Interviewer: The target is the acyl carrier protein from an unclassified Solwaraspora.

Its sequence is: MPTFTVDDLGALLGEVAGEATGPGPAAADTSYADLGYDSLALLEVSVRVRQTLGVEVPEAAVAVTATPAQTVAQINEILANPPVSAA

The starting minibinder is: SPLNIPAKDRTPEDQIEVMLILLRLMEKEGMKVGHYGGYLEQWEIEVRESAKKRGLNPEDYKPYIDEAKKEFEEIKAAQ

Modelled complex:
Amino acid sequence: MPTFTVDDLGALLGEVAGEATGPGPAAADTSYADLGYDSLALLEVSVRVRQTLGVEVPEAAVAVTATPAQTVAQINEILANPPVSAA
Amino acid sequence: SPLNIPAKDRTPEDQIEVMLILLRLMEKEGMKVGHYGGYLEQWEIEVRESAKKRGLNPEDYKPYIDEAKKEFEEIKAAQ
């Protein structure tokens, strides 16, 4: 079963920041605030994740205090355990 | 579209327009905007700081910030 990766997230982060690529695996444990992302950029990423994967990521997993590794972990957990209330 | 402007290059006007675009996209995608109130709160700070760094008066942006907050509350109330 395919999973979402730090590199997949990095591509989205790069698009939002206007950079060729976002943070890679070596930066996966650095907070978004320390990587230079603001809350507007992270909301944009959250919308992009919803559009591409159909996943609504909790705000805490994509807050400026969160890390890319935490975001990836949360996305993969949701993909593995989809909400049962949706049709 | 200001979505194509890198986050680091966005003016306060761009930051406001992007928030309005994102709120409408969230509504379209069926996202619960109430789950994202913390972003709206921090975004206001970010707009005001962006204005200050550019030598602009942050209070000039208050009506536009308030407009985005009103749209957020209208979408939330409808959900």

Designer: Every structure and every change in binding here is computed, not measured.

Interviewer: What does I5M do, in the binder's N-terminal loop?

Designer: Predicted affinity increases, and this mutant becomes the baseline. I5 has no stable contact, whereas M5 takes over from binder A7 in forming a backbone hydrogen bond with target V16. Methionine may help by repositioning the loop.

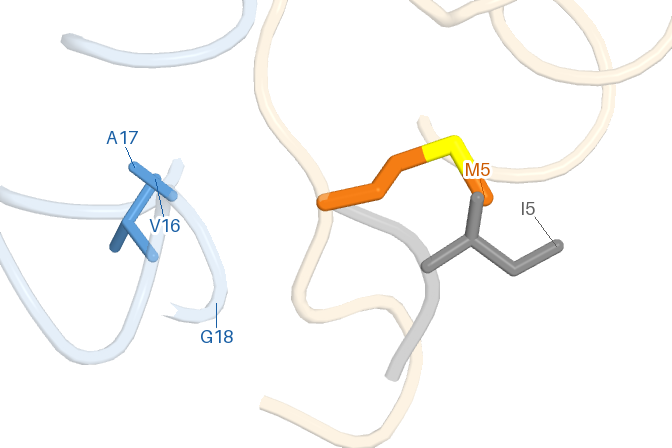
I5M near target V16, A17 and G18, with the old side chain gray, the new one orange and target residues blue. These views use one predicted model apiece and draw its polar contacts as dashes; a bond that most other predictions lack is treated as absent in the text.

Interviewer: And E46F, in the second helix?

Designer: Predicted affinity decreases sharply. Despite the like charge of nearby target D38, the glutamate hydrogen-bonds to target S39 and the backbone of L40. Phenylalanine only rests against D38, and losing those bonds probably explains the cost.

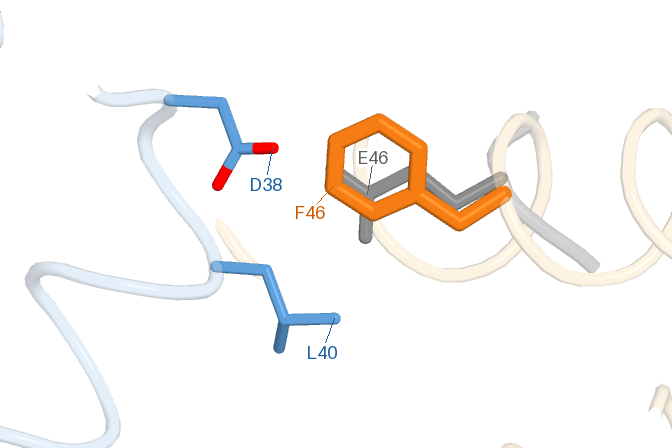
E46F near target D38 and L40, with the old binder overlaid on the new pose.

Interviewer: What about G38K, in the same helix?

Designer: It brings a large decrease in predicted affinity. Lysine keeps the backbone bond to target E59 and adds packing there, but binder M5, Y39 and E46 each lose a hydrogen bond. The extra bulk may shift the binder, outweighing any charge attraction.

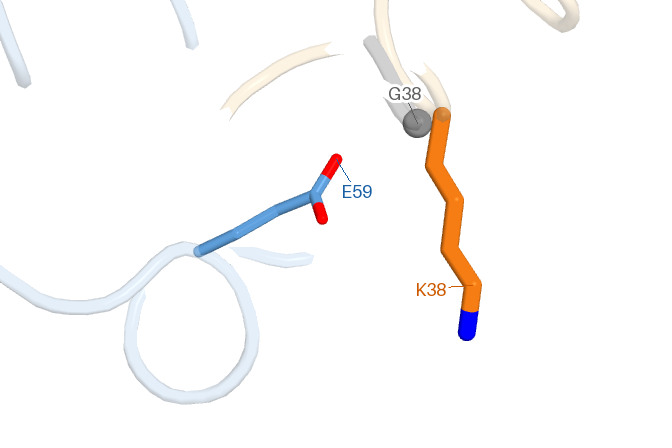
G38K beside target E59.

Interviewer: How does L25G fare, in the first helix?

Designer: Predicted affinity decreases. Leucine lies against target V47, which glycine cannot reach, and binder L22 loses V47 too. Glycine may also loosen the helix.

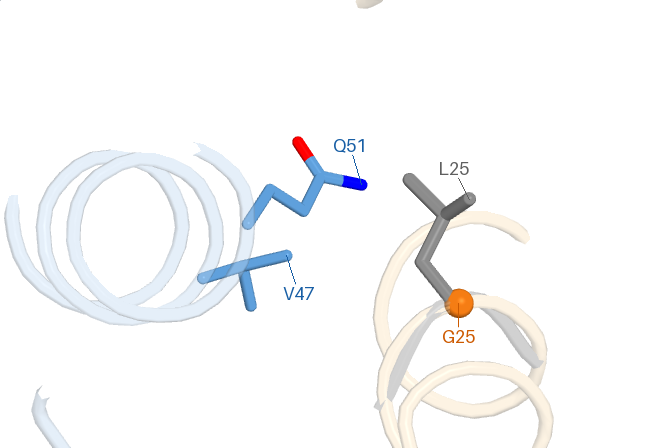
L25G with target V47 and Q51.

Interviewer: Back in the N-terminal loop, what about M5Y?

Designer: Predicted affinity is essentially unchanged, so M5 stays. Tyrosine only grazes target V16, but binder A7 regains its backbone bond there, which may compensate.

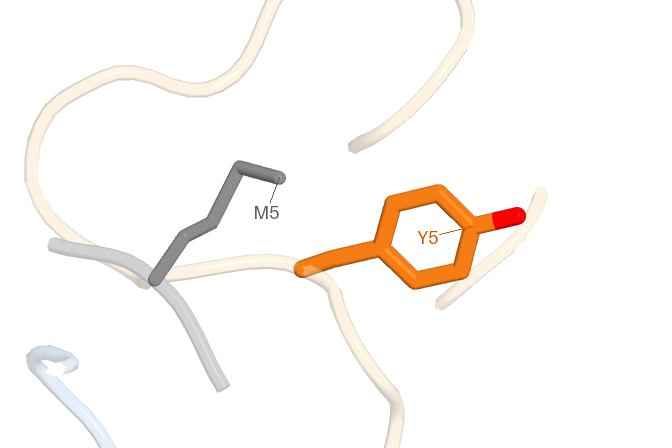
M5Y, with the old binder overlaid on the new pose.

Interviewer: And S1N, at the tip of that loop?

Designer: Predicted affinity decreases steeply. Neither residue makes a lasting contact. Binder M5 loses its bond to target V16 and binder P6 meets target G18, but this hardly explains so large an effect.

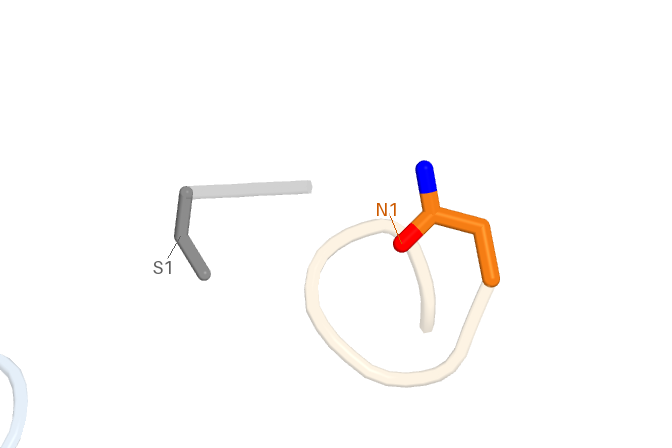
S1N, with the old binder superimposed on the new pose.

Interviewer: What happens with P6I, further along?

Designer: There is a decrease in predicted affinity. Isoleucine packs against target A17, which proline only brushes. However, binder R10 switches its salt bridge from target E44 to D38, and binder L22 and M26 lose target V47. Proline's rigidity may help set the loop's position.

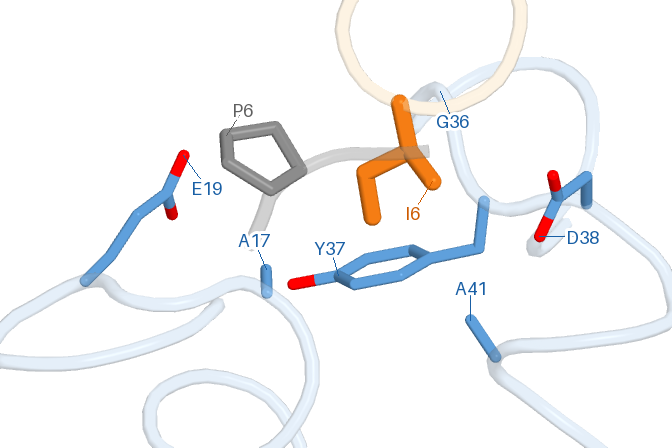
P6I with nearby target residues, including A17, E19 and D38.

Interviewer: And R10V, just before the first helix?

Designer: Predicted affinity decreases. Arginine forms a salt bridge with target E44, while the short, neutral valine holds no contact. Positive charge seems to suit this acidic patch.

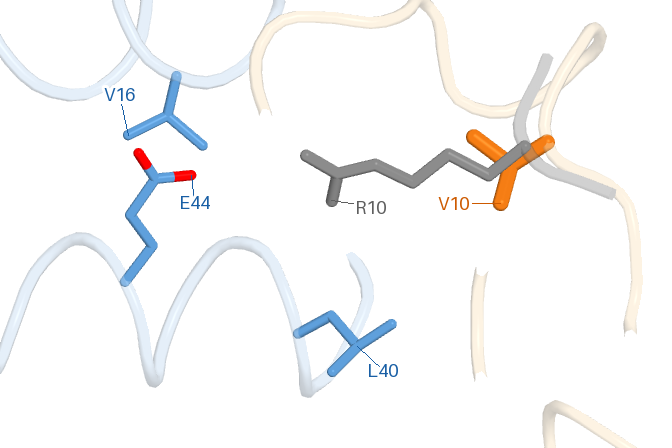
R10V with target V16, L40 and E44.

Interviewer: What does M31W do, in the loop between the helices?

Designer: It leaves predicted affinity about level, and M31 stays. Tryptophan retains methionine's packing against target V47 and R50 and adds Q51. Losses elsewhere, including binder E29's hydrogen bond to target R50, may offset that.

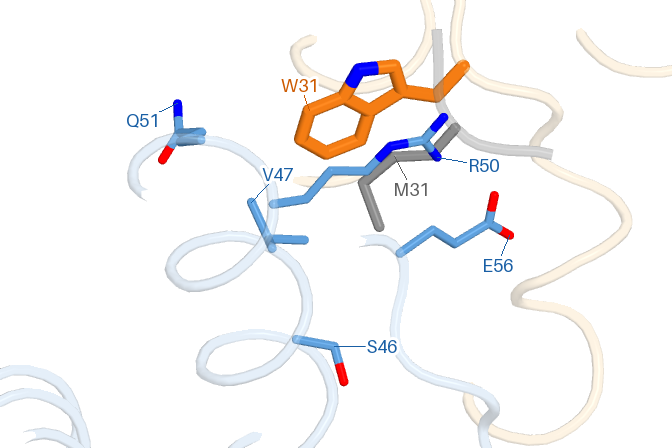
M31W among target residues including V47, R50 and Q51.

Interviewer: And M31R?

Designer: Predicted affinity decreases greatly, although arginine also lies against target V47 and R50. Since bulky tryptophan is tolerated, the likelier problem is a positive charge beside R50.

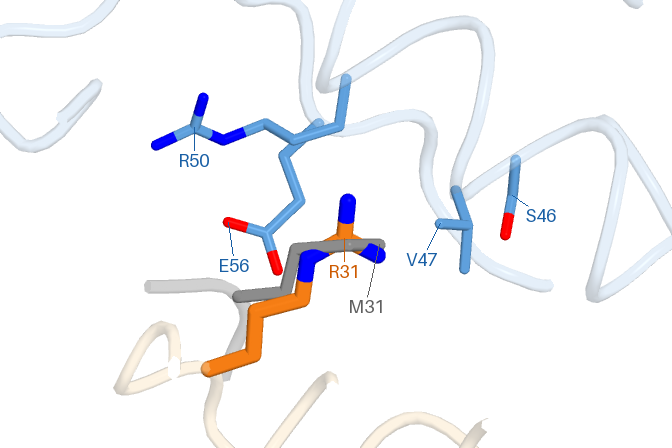
M31R with target S46, V47, R50 and E56.

Interviewer: How about N4D, in the N-terminal loop?

Designer: This replacement decreases predicted affinity. Asparagine skims target E15 through G18. Aspartate loses that light contact, and binder M5's bond to target V16 goes too. Repulsion from E15 is a possible cause.

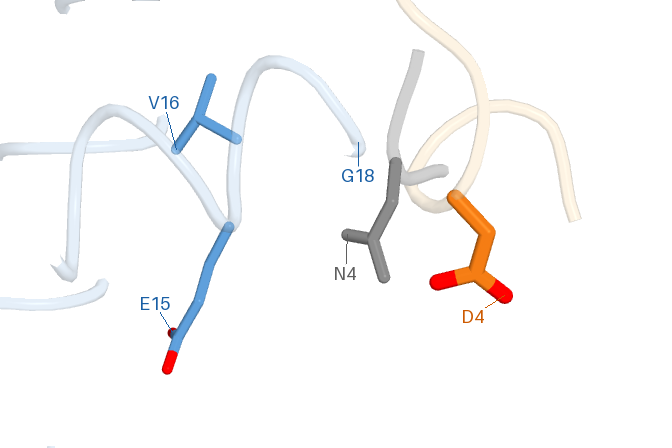
N4D with target E15, V16 and G18.

Interviewer: What about Y39A, in the second helix?

Designer: Predicted affinity increases, so Y39A joins I5M in the baseline. Tyrosine packs against target S39, L42, L43, E59 and V62, with hydrogen bonds to S46, E59 and V62. Alanine keeps only the backbone bond to E59. Meanwhile, binder P2 gains target E44, and binder L3 gains target V16 and L40, although the R10 salt bridge and some packing on target V47 disappear. Removing the ring may let the whole binder settle more favorably.

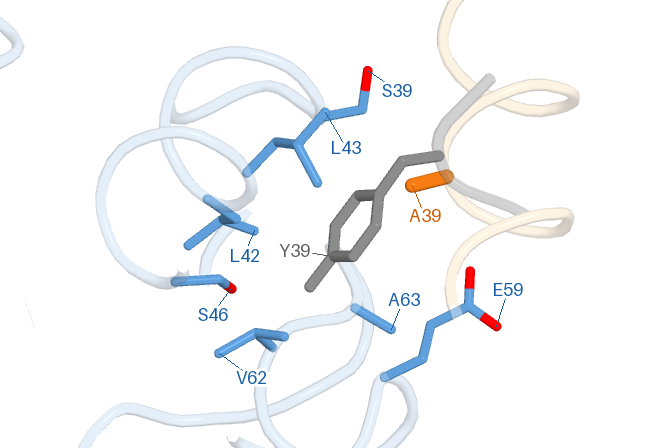
Y39A among target residues including S39, L43, S46, E59 and V62.

Interviewer: And L25F, in the first helix?

Designer: A large decrease in predicted affinity follows. Phenylalanine packs against target V47, which leucine now scarcely reaches, but binder S1 and P2 lose target E44, and binder L3 loses target V16. The ring may tip the binder out of its new seating.

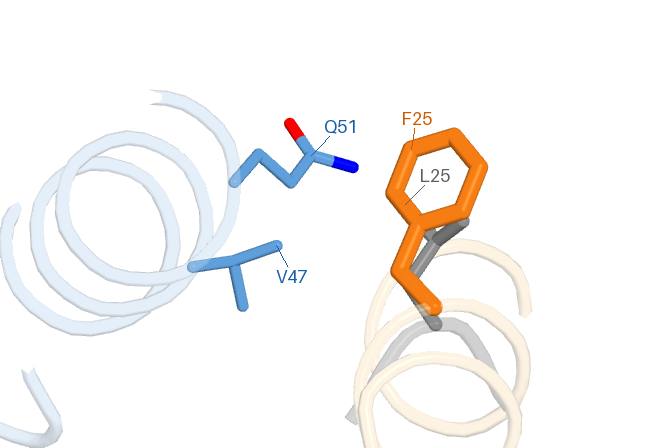
L25F with target V47 and Q51.

Interviewer: What does M19D do, in that same helix?

Designer: Predicted affinity decreases drastically, and the mutant cannot be placed reliably on the target. Methionine covers target L40 and L43, a hydrophobic surface where burying a carboxylate would probably be costly.

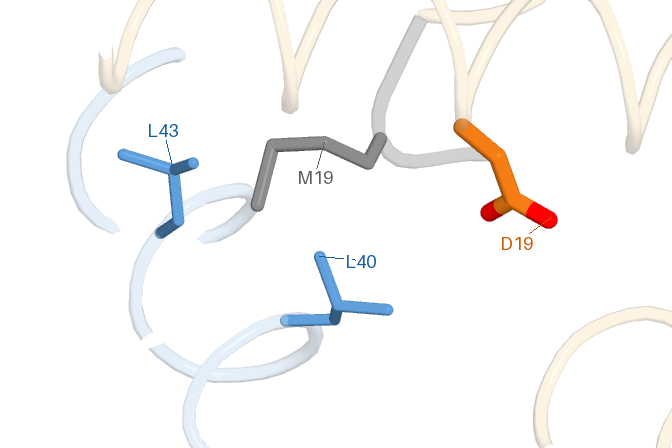
M19D with target L40 and L43.

Interviewer: How does L3I fare, near the N-terminus?

Designer: Predicted affinity holds steady, and L3 remains. Isoleucine loses target A41 and a backbone bond to E44 but still packs against V16, L40 and E44, which apparently suffices.

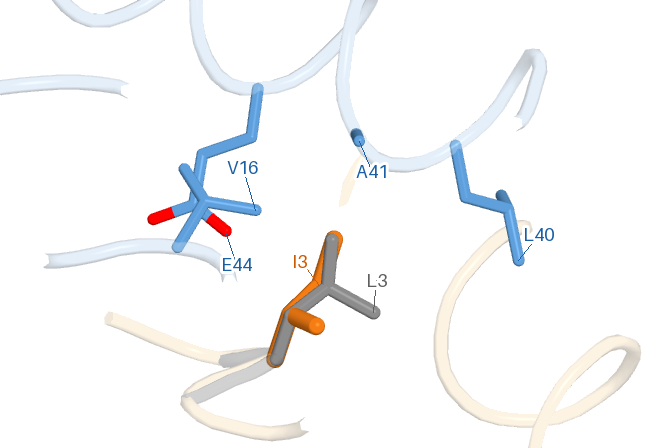
L3I with target V16, L40, A41 and E44.

Interviewer: And K32R, in the connecting loop?

Designer: There is no appreciable change in predicted affinity, so K32 stays. Slight contact with target E56 becomes a backbone hydrogen bond. Both side chains are positive and seem interchangeable here.

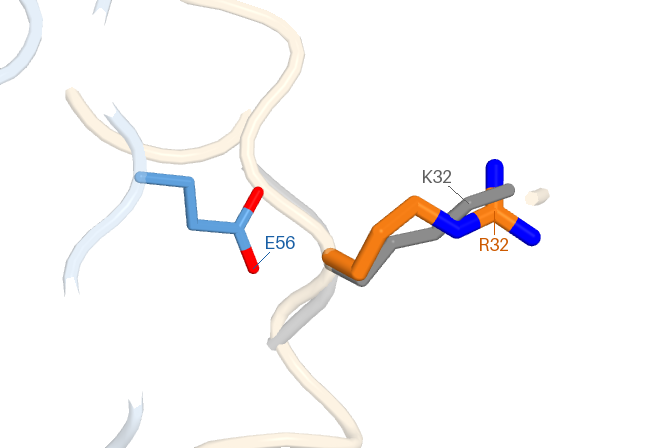
K32R beside target E56.

Interviewer: What about Y36P, in the second helix?

Designer: Predicted affinity decreases markedly. Tyrosine lies against target L43, E56 and E59 and hydrogen-bonds to the backbone of V57. Proline keeps none of this and may also distort the helix.

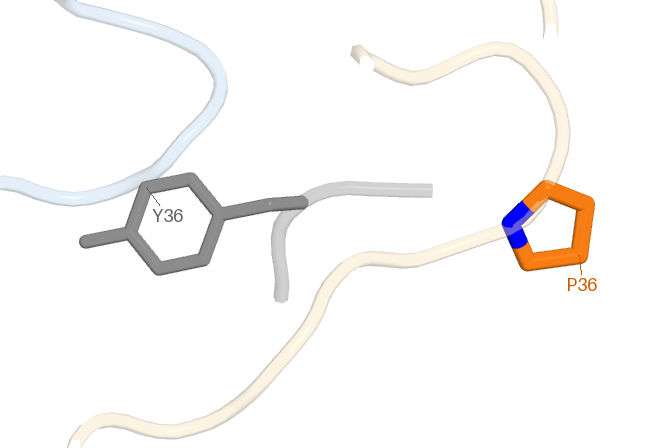
Y36P, with the old binder overlaid on the new pose.

Interviewer: And G30A, between the helices?

Designer: Predicted affinity decreases severely, with no dependable model of the complex. Glycine hardly meets target R50 and E56, so contacts don't explain it. The turn may need a backbone shape that alanine disfavors.

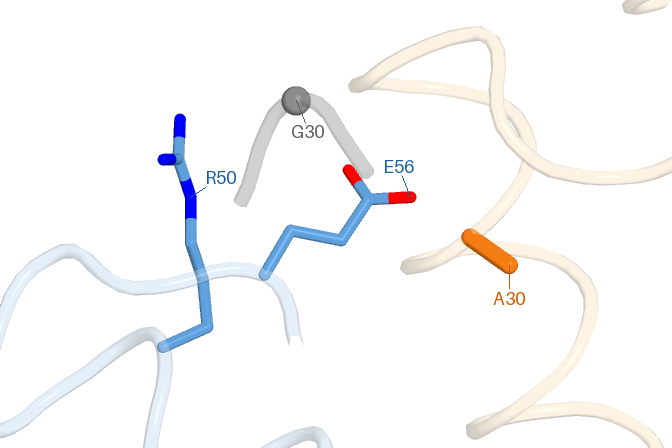
G30A overlaid on the earlier design's pose, near target R50 and E56.

Interviewer: What happens with V18L, in the first helix?

Designer: Predicted affinity increases, and the replacement is kept. Both residues touch target L40, but binder R10 and L22 now pack there too. The longer side chain may complete a snugger cluster around it.

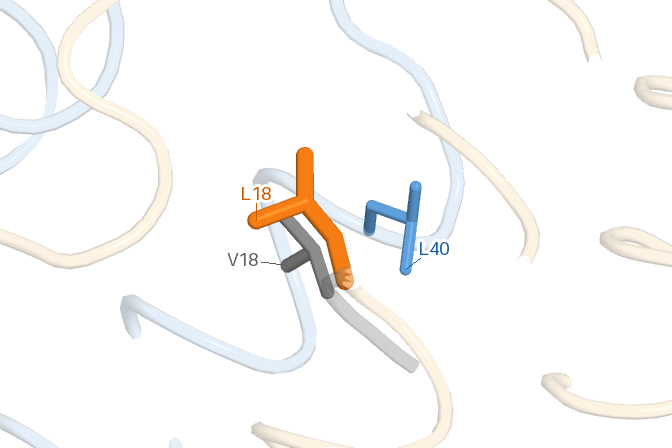
V18L beside target L40.

Interviewer: Which design comes out best?

Designer: The one carrying I5M, V18L and Y39A, with a large increase in predicted affinity over the start and a confidently modelled interface.

Its sequence is: SPLNMPAKDRTPEDQIELMLILLRLMEKEGMKVGHYGGALEQWEIEVRESAKKRGLNPEDYKPYIDEAKKEFEEIKAAQ

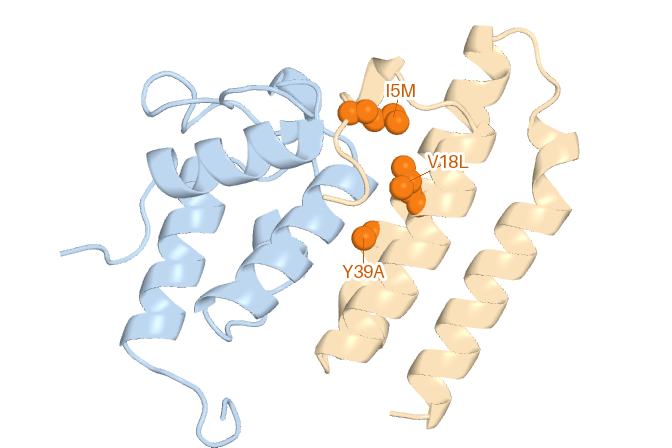
The final complex, with the target pale blue, the binder pale orange and the side chains from I5M, V18L and Y39A as orange spheres.

Interviewer: So what does this target want from a binder?

Designer: The predictions favor hydrophobic cover for target L40 and L43, supplied by binder L3, L18, M19, L22, M26, Y36 and W43, plus an uncharged, largely nonpolar residue at 31 against target V47 and R50. Around that core they favor polar partners: binder E46 for target S39, a positive R10 for target D38 or E44, and backbone bonds to target V16, E56 and E59. They prefer methionine to isoleucine at binder position 5, and alanine to tyrosine at 39, so more contacts need not be better.

In the binder, they disfavor negative charge at 4 or 19, positive charge at 31, proline at 36, phenylalanine at 46, and either glycine or phenylalanine at 25. They also favor keeping S1, P6, G30 and G38, which may matter more for shape and positioning than their contacts suggest.